The target was YafQ, a bacterial mRNA interferase toxin.

Target sequence: MLALVWSRRFKKDYARCLSQGKDMRTLDTLLSLLMNAKPLPPQYTDHPLKGEWAHYRDAHIEFDWILIYRIDRESKSLLLAALGSHSEIL

Starting nanobody, numbered sequentially along the chain: EVQLVESGGGLVQPGGSLRLSCVGSGRTSNFNIWGWYRQAPGQEPEFLARIFFTGLTDYADSVKGRFTISRDLAKSTVYLQMDYLKPEDTAVYYCNAIDYINNLEAWGQGTQVTVSS

A model of the two together, with the target as the first chain:
């Protein structure tokens, strides 16, 4: 089971998404899968990032609503790094 | 500050049931996730169950069908109903709560559950 860690950026992004009326249940479903180390279904289009986001992954909650995260296997932790649209994050 | 206090632990015979409670105090209104964990001596902590603020629940495979997490938001309380208890369920049980908005993670002090004949 992965220990959950979140960034200061994720805190701000989460609050913004909530105020925008995003369906936070869909985010919770994704978090449940990741925290349990379950494979993500294909609709999340989970894929690695490059460049300044190297070692992070992008999972799509909805069309233009993404979670940026990283799994650290040494510490057995799930880091939540950013949440939002592509233009808000990338 | 937020404090979590577990209660309801004790000694129970195999096949028995217990209901644990976790009461939050302080600024408890916006926990994103509540969870239950357990730890036996010399073991790593084991996740058991979690409930998100949206009501979504999630269980470890080892306890699915035997344990049930629930909550009473008006009382800032989360429960763990444990049925069909076995000796391997013997551990200290901890509750945990996370609030991303206020950057808080709280843990209780633990309550001992012992399953023995």

All structures and outcomes here were computational predictions, not laboratory measurements.

The first variant combined T54Y in CDR2 with N103G in CDR3, and the predicted effect on affinity was strongly beneficial. Tyr54 lay against the target's helical Met24 and Arg25, as threonine had, but gave up a hydrogen bond to Asp28. Gly103 lost a hydrogen bond to target Trp6 and only grazed the surface. The contacts did not explain the gain, though a broad ring may cover the long methionine and arginine side chains better. This became the baseline, the best design so far.

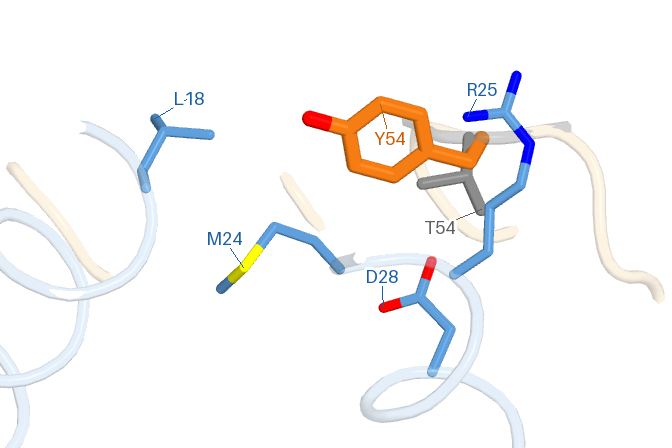
T54Y near target Met24, Arg25 and Asp28, with the old side chain gray, the new one orange and target residues blue. Only one of the repeated predictions is pictured each time, with dashes for its possible hydrogen bonds; the description keeps to bonds found in a majority of the models.

F52K and L56Q, both in CDR2, greatly weakened predicted binding. Phe52 had rested against the target's Asp28, Leu31 and Ser32, with Leu56 also beside Asp28. The variant could not be placed reliably on the target. Flexible, polar side chains probably made poor substitutes for nonpolar cover on this helix, even next to an acidic residue.

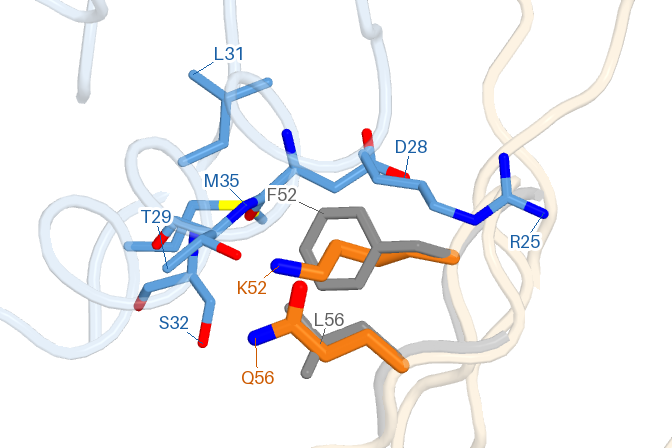
F52K and L56Q laid onto the earlier pose, near target Asp28, Leu31 and Ser32.

With Y54T and T57I in CDR2, the binder's predicted affinity fell. Thr54 regained its hydrogen bond to target Asp28 and still touched Met24 and Arg25, while position 57 made no lasting contact before or after. The binder's Asn32 and Phe53 gained packing against target Tyr14 and Met24, respectively, but its Ile33 left Met35. The restored bond seemed to be worth less than the tyrosine ring.

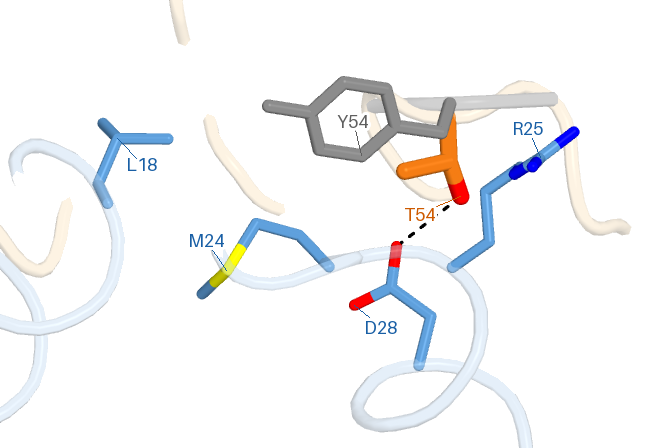
Y54T near target Met24, Arg25 and Asp28.

The binder bearing R50I in CDR2 and G103A in CDR3 was predicted to engage the target far less tightly than the baseline. Ile50 kept arginine's contact with target Met35 but could not hydrogen-bond to Asn36, and Ala103 settled against Lys11. The pose shifted: binder Ile33 moved from Met35 to Trp6 and Tyr14, and binder Asn32 lost its hydrogen bond to Tyr14. Losing a polar anchor or adding a methyl group at 103 could have prompted the move.

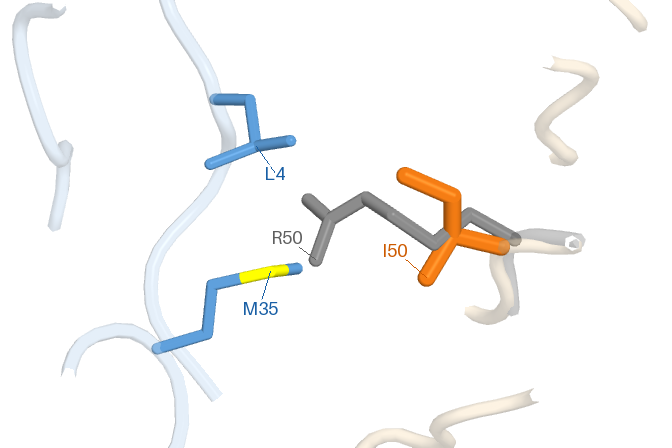
R50I near target Leu4 and Met35, with the old binder laid onto the new pose.

For Y100F with I101L, both in CDR3, the computed effect on affinity was beneficial. Phe100 kept tyrosine's contacts with the target's Leu4, Trp6, Phe10 and Tyr14 and also reached Leu31 and Leu80, in a hydrophobic pocket lined by both strand and helix residues. Where isoleucine had met only Tyr14, Leu101 extended to Ala15 and Leu18, plausibly because leucine branches farther from the backbone. Either mutation could have contributed, and both entered the baseline.

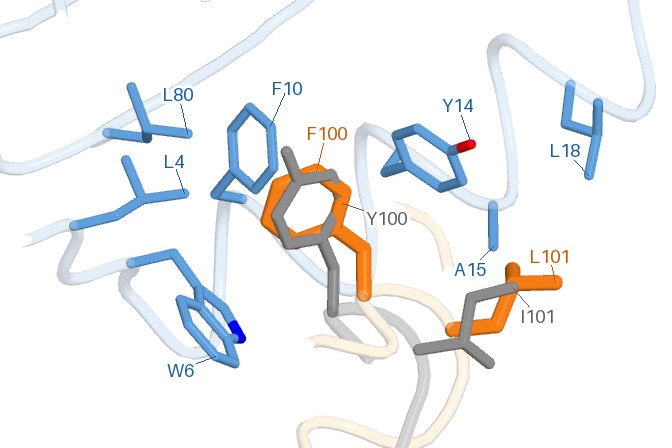
Y100F and I101L among target Leu4, Trp6, Phe10, Tyr14, Ala15, Leu18 and Leu80.

L56G in CDR2 and N102V in CDR3 together weakened modelled binding. Without a side chain, position 56 lost its contact with target Asp28. Val102 formed a backbone hydrogen bond to target Lys11, which asparagine had only brushed. That bond apparently did not make up for the other changes, which included the loss of leucine's packing and perhaps a more flexible CDR2.

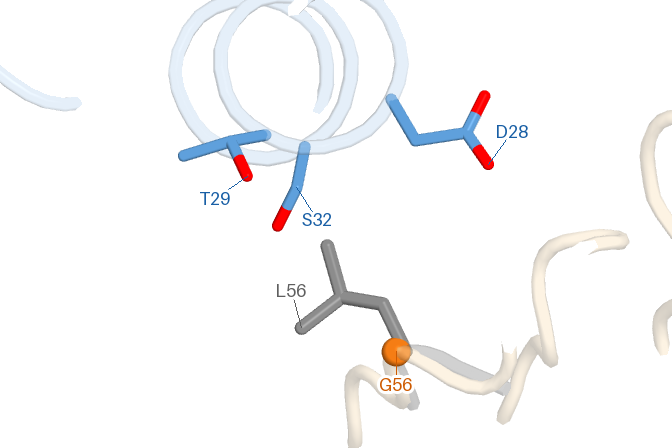
L56G near target Asp28, Thr29 and Ser32.

When CDR2 was modified through F52V and L56F, predicted affinity fell sharply. No dependable binding mode emerged to replace the contacts of Phe52 with target Asp28, Leu31 and Ser32, or of Leu56 with Asp28. Both new residues were hydrophobic, which suggested that shape mattered too: valine may have been too short at 52, and a ring at 56 evidently did not stand in for the one removed.

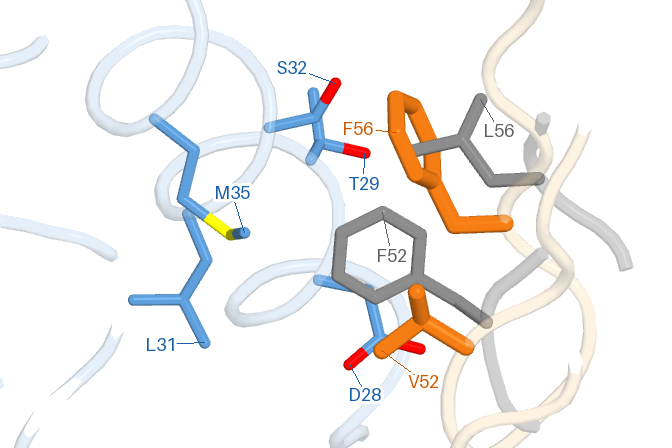
F52V and L56F near target Asp28, Leu31, Ser32 and Met35.

The binder carrying I98E and L104R in CDR3 was expected to hold the target much less tightly than the baseline. Glu98 still touched target Leu4 but exchanged packing against Trp6 for a hydrogen bond. Arg104, like leucine, only skimmed Trp6. Binder Phe100 also lost target Leu80, and Leu101 lost Leu18. A carboxylate is costly to strip of water, so it probably suited this nonpolar strand surface poorly.

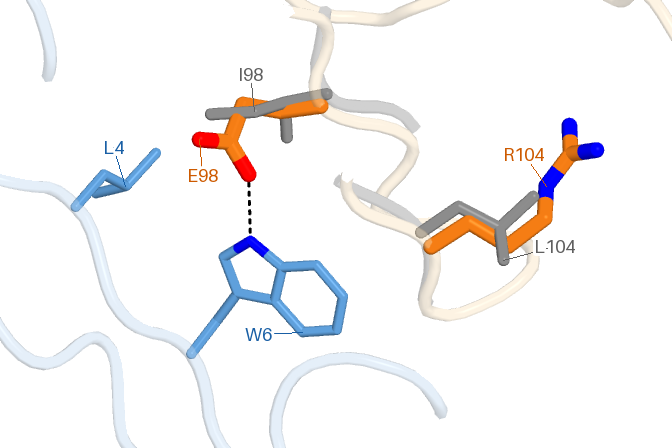
I98E and L104R near target Leu4 and Trp6.

The predicted effect of I33F in CDR1 with F52I in CDR2 was strongly detrimental. Ile33 had leaned on target Met35, along the same helix that Phe52 covered, and the variant had no trustworthy placement. Phe33 may have crowded the interface, but this outcome also matched the earlier replacements of Phe52, pointing to a need for its flat ring.

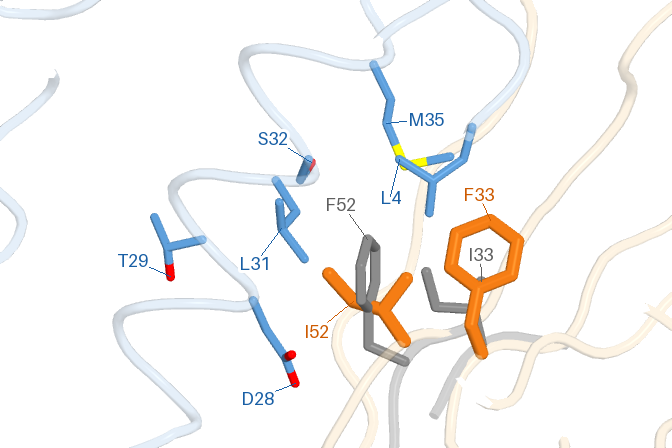
I33F and F52I laid onto the earlier pose, near target Asp28, Leu31, Ser32 and Met35.

F53K in CDR2 and I98L in CDR3 strengthened predicted binding. Lys53 made only glancing contact with target Asp28, as phenylalanine had, and Leu98 met the same Leu4 and Trp6 as isoleucine. The contacts therefore left the gain unexplained. Leucine may have fitted the strand more snugly, or lysine may have suited a peripheral position near an acidic residue. Both mutations were carried forward.

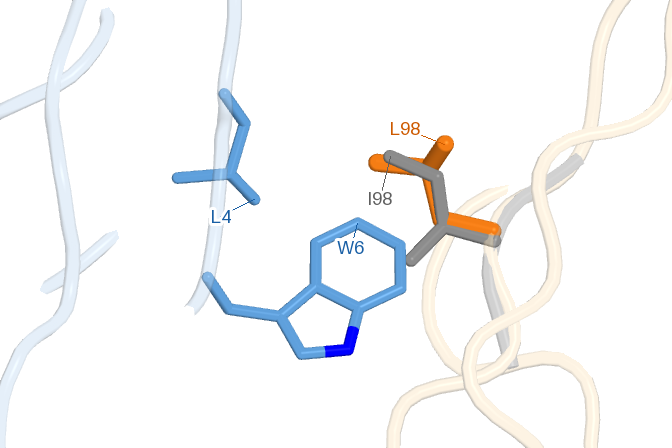
I98L against target Leu4 and Trp6.

Through D58Y in CDR2 and L101I in CDR3, the binder's expected affinity dropped. Tyr58 traded aspartate's hydrogen bonds with target Ser32 and Asn36 for packing against Met1, Asn36 and Lys38. Ile101 kept target Tyr14 but fell short of Ala15 and Leu18. Binder Leu56 also lost Asp28, and Phe100 lost Leu80. The new ring apparently could not offset the missing polar bonds and reduced hydrophobic reach.

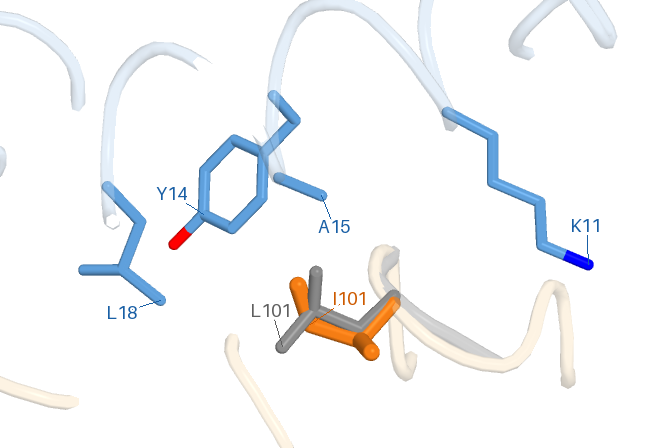
L101I near target Tyr14, Ala15 and Leu18.

The binder bearing Y54F in CDR2 and L101V in CDR3 engaged the target less tightly than the baseline in the prediction. Phe54 stayed against target Met24 and Arg25 and added a backbone hydrogen bond to Arg25. Val101, like isoleucine, reached only Tyr14, and binder Phe100 again lost target Leu80. The shorter side chain at 101 was the likelier cause, although a role for the hydroxyl of Tyr54 could not be excluded.

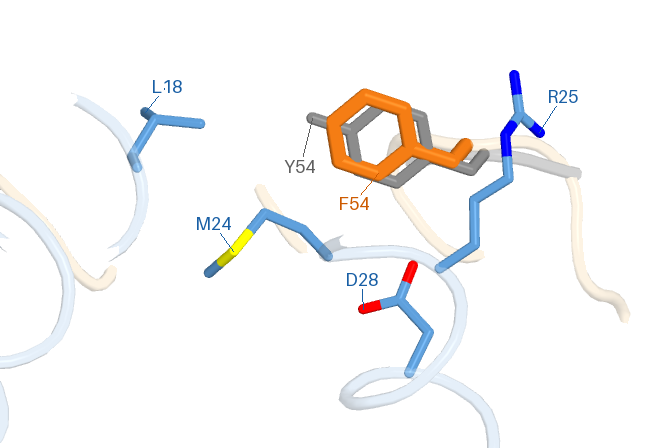
Y54F near target Met24, Arg25 and Asp28.

For Y54T in CDR2 with F100Y in CDR3, the modelled effect on affinity was strongly detrimental. Thr54 hydrogen-bonded to target Asp28 and touched Arg25, but no longer covered Met24. Tyr100 stayed among the target's Leu4, Trp6, Phe10 and Tyr14 while losing Leu31 and Leu80. Both reversions removed hydrophobic contact, and their shares of the loss could not be separated.

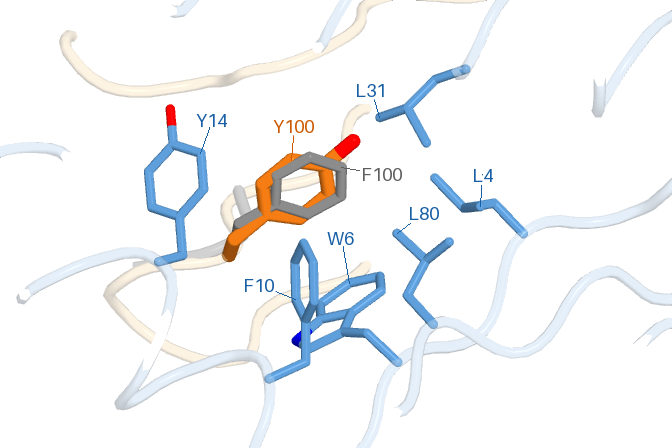
F100Y among target Leu4, Trp6, Phe10, Tyr14, Leu31 and Leu80.

F52G in CDR2 and L101P in CDR3 severely weakened computed binding, and the binder's position became uncertain. Glycine removed the ring that had covered target Asp28, Leu31 and Ser32. Proline replaced the leucine that had spanned Tyr14, Ala15 and Leu18, and it may also have distorted the loop beside binder Phe100. Either change might have been enough.

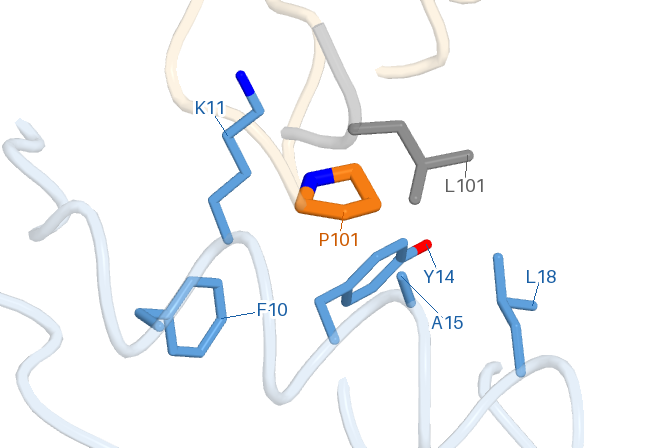
L101P laid onto the earlier pose, near target Tyr14, Ala15 and Leu18.

With Y54T in CDR2 and N102R in CDR3, predicted affinity declined. Thr54 again bonded to target Asp28 at the expense of Met24, and binder Phe100 lost target Leu80. Arg102 remained at the fringe of target Lys11, offering a like charge and no firm contact. Every return to Thr54 had lowered predicted affinity, whatever the accompanying mutation, which supported a preference for the larger ring.

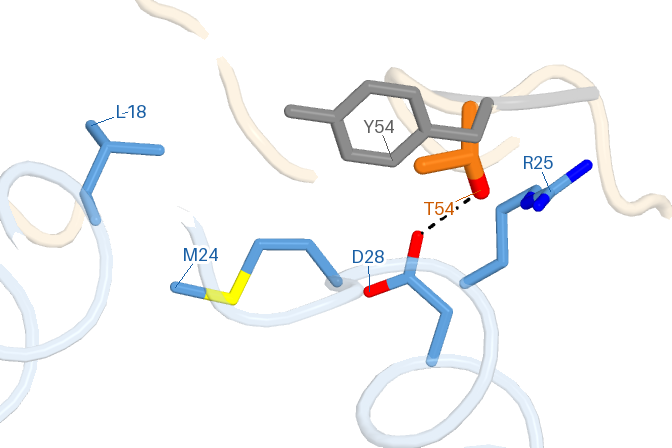
Y54T near target Met24, Arg25 and Asp28.

The binder carrying F100Y and L104V in CDR3 was predicted to engage the target about as tightly as the baseline, which was retained. Tyr100 again lost the target's Leu31 and Leu80 while keeping the rest of the pocket, and Val104 grazed Trp6 as leucine had. Unless valine masked a loss, either ring served at 100. This suggested that Leu101 mattered more in the earlier Y100F and I101L gain, and that Y54T contributed substantially to the drop when paired with F100Y.

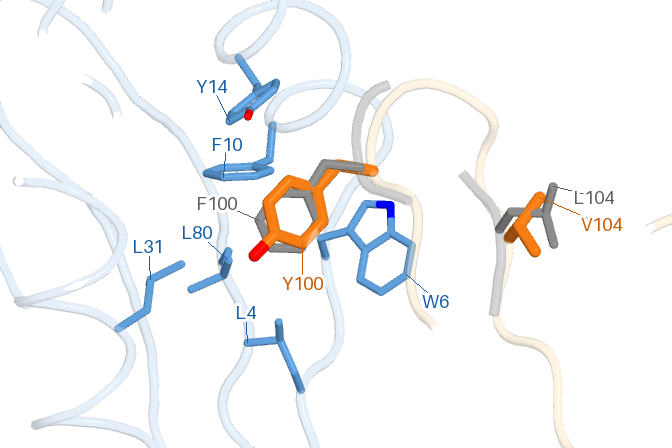
F100Y and L104V, with target Leu4, Trp6, Phe10, Tyr14, Leu31 and Leu80.

The best design overall carried F53K, T54Y, I98L, Y100F, I101L and N103G. Its interface was modelled with confidence, and its predicted binding was far stronger than that of the starting nanobody.

Final sequence: EVQLVESGGGLVQPGGSLRLSCVGSGRTSNFNIWGWYRQAPGQEPEFLARIFKYGLTDYADSVKGRFTISRDLAKSTVYLQMDYLKPEDTAVYYCNALDFLNGLEAWGQGTQVTVSS

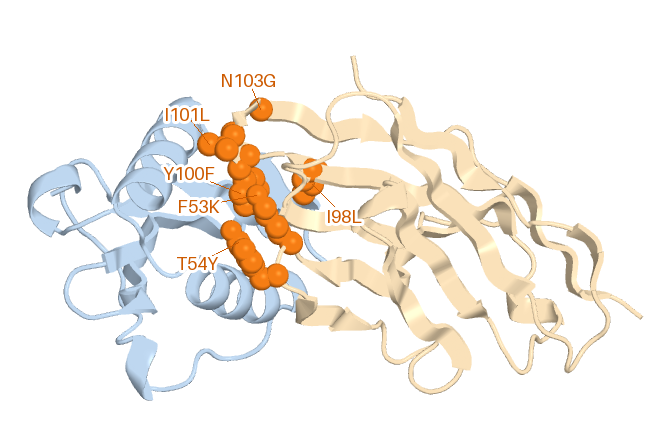
The final complex, with the target pale blue, the binder pale orange and side chains that differ from the start as orange spheres.

The predictions favored a binder that covered YafQ's hydrophobic surface with well-fitted side chains, though paired mutations left individual contributions inferred. In CDR3, this meant leucine at 98 against target Leu4 and Trp6, an aromatic ring at 100 in the adjoining pocket, and leucine at 101 to span Tyr14, Ala15 and Leu18. In CDR2, it meant Phe52 over target Asp28, Leu31 and Ser32, Leu56 beside it, and a ring at 54, with tyrosine the best supported, over Met24 and Arg25.

Around this core, the favored design kept hydrogen bonds from binder Arg50 to target Asn36, Asp58 to Ser32 and Asn36, and Asn32 to Tyr14, while binder Ile33 and Phe47 met target Met35 and Met1. The predictions argued against replacing Phe52, placing an acidic residue at 98, using isoleucine, valine or proline at 101, or exchanging Arg50 or Asp58 for residues that offered only packing. New hydrogen bonds did not rescue variants that gave up hydrophobic contact.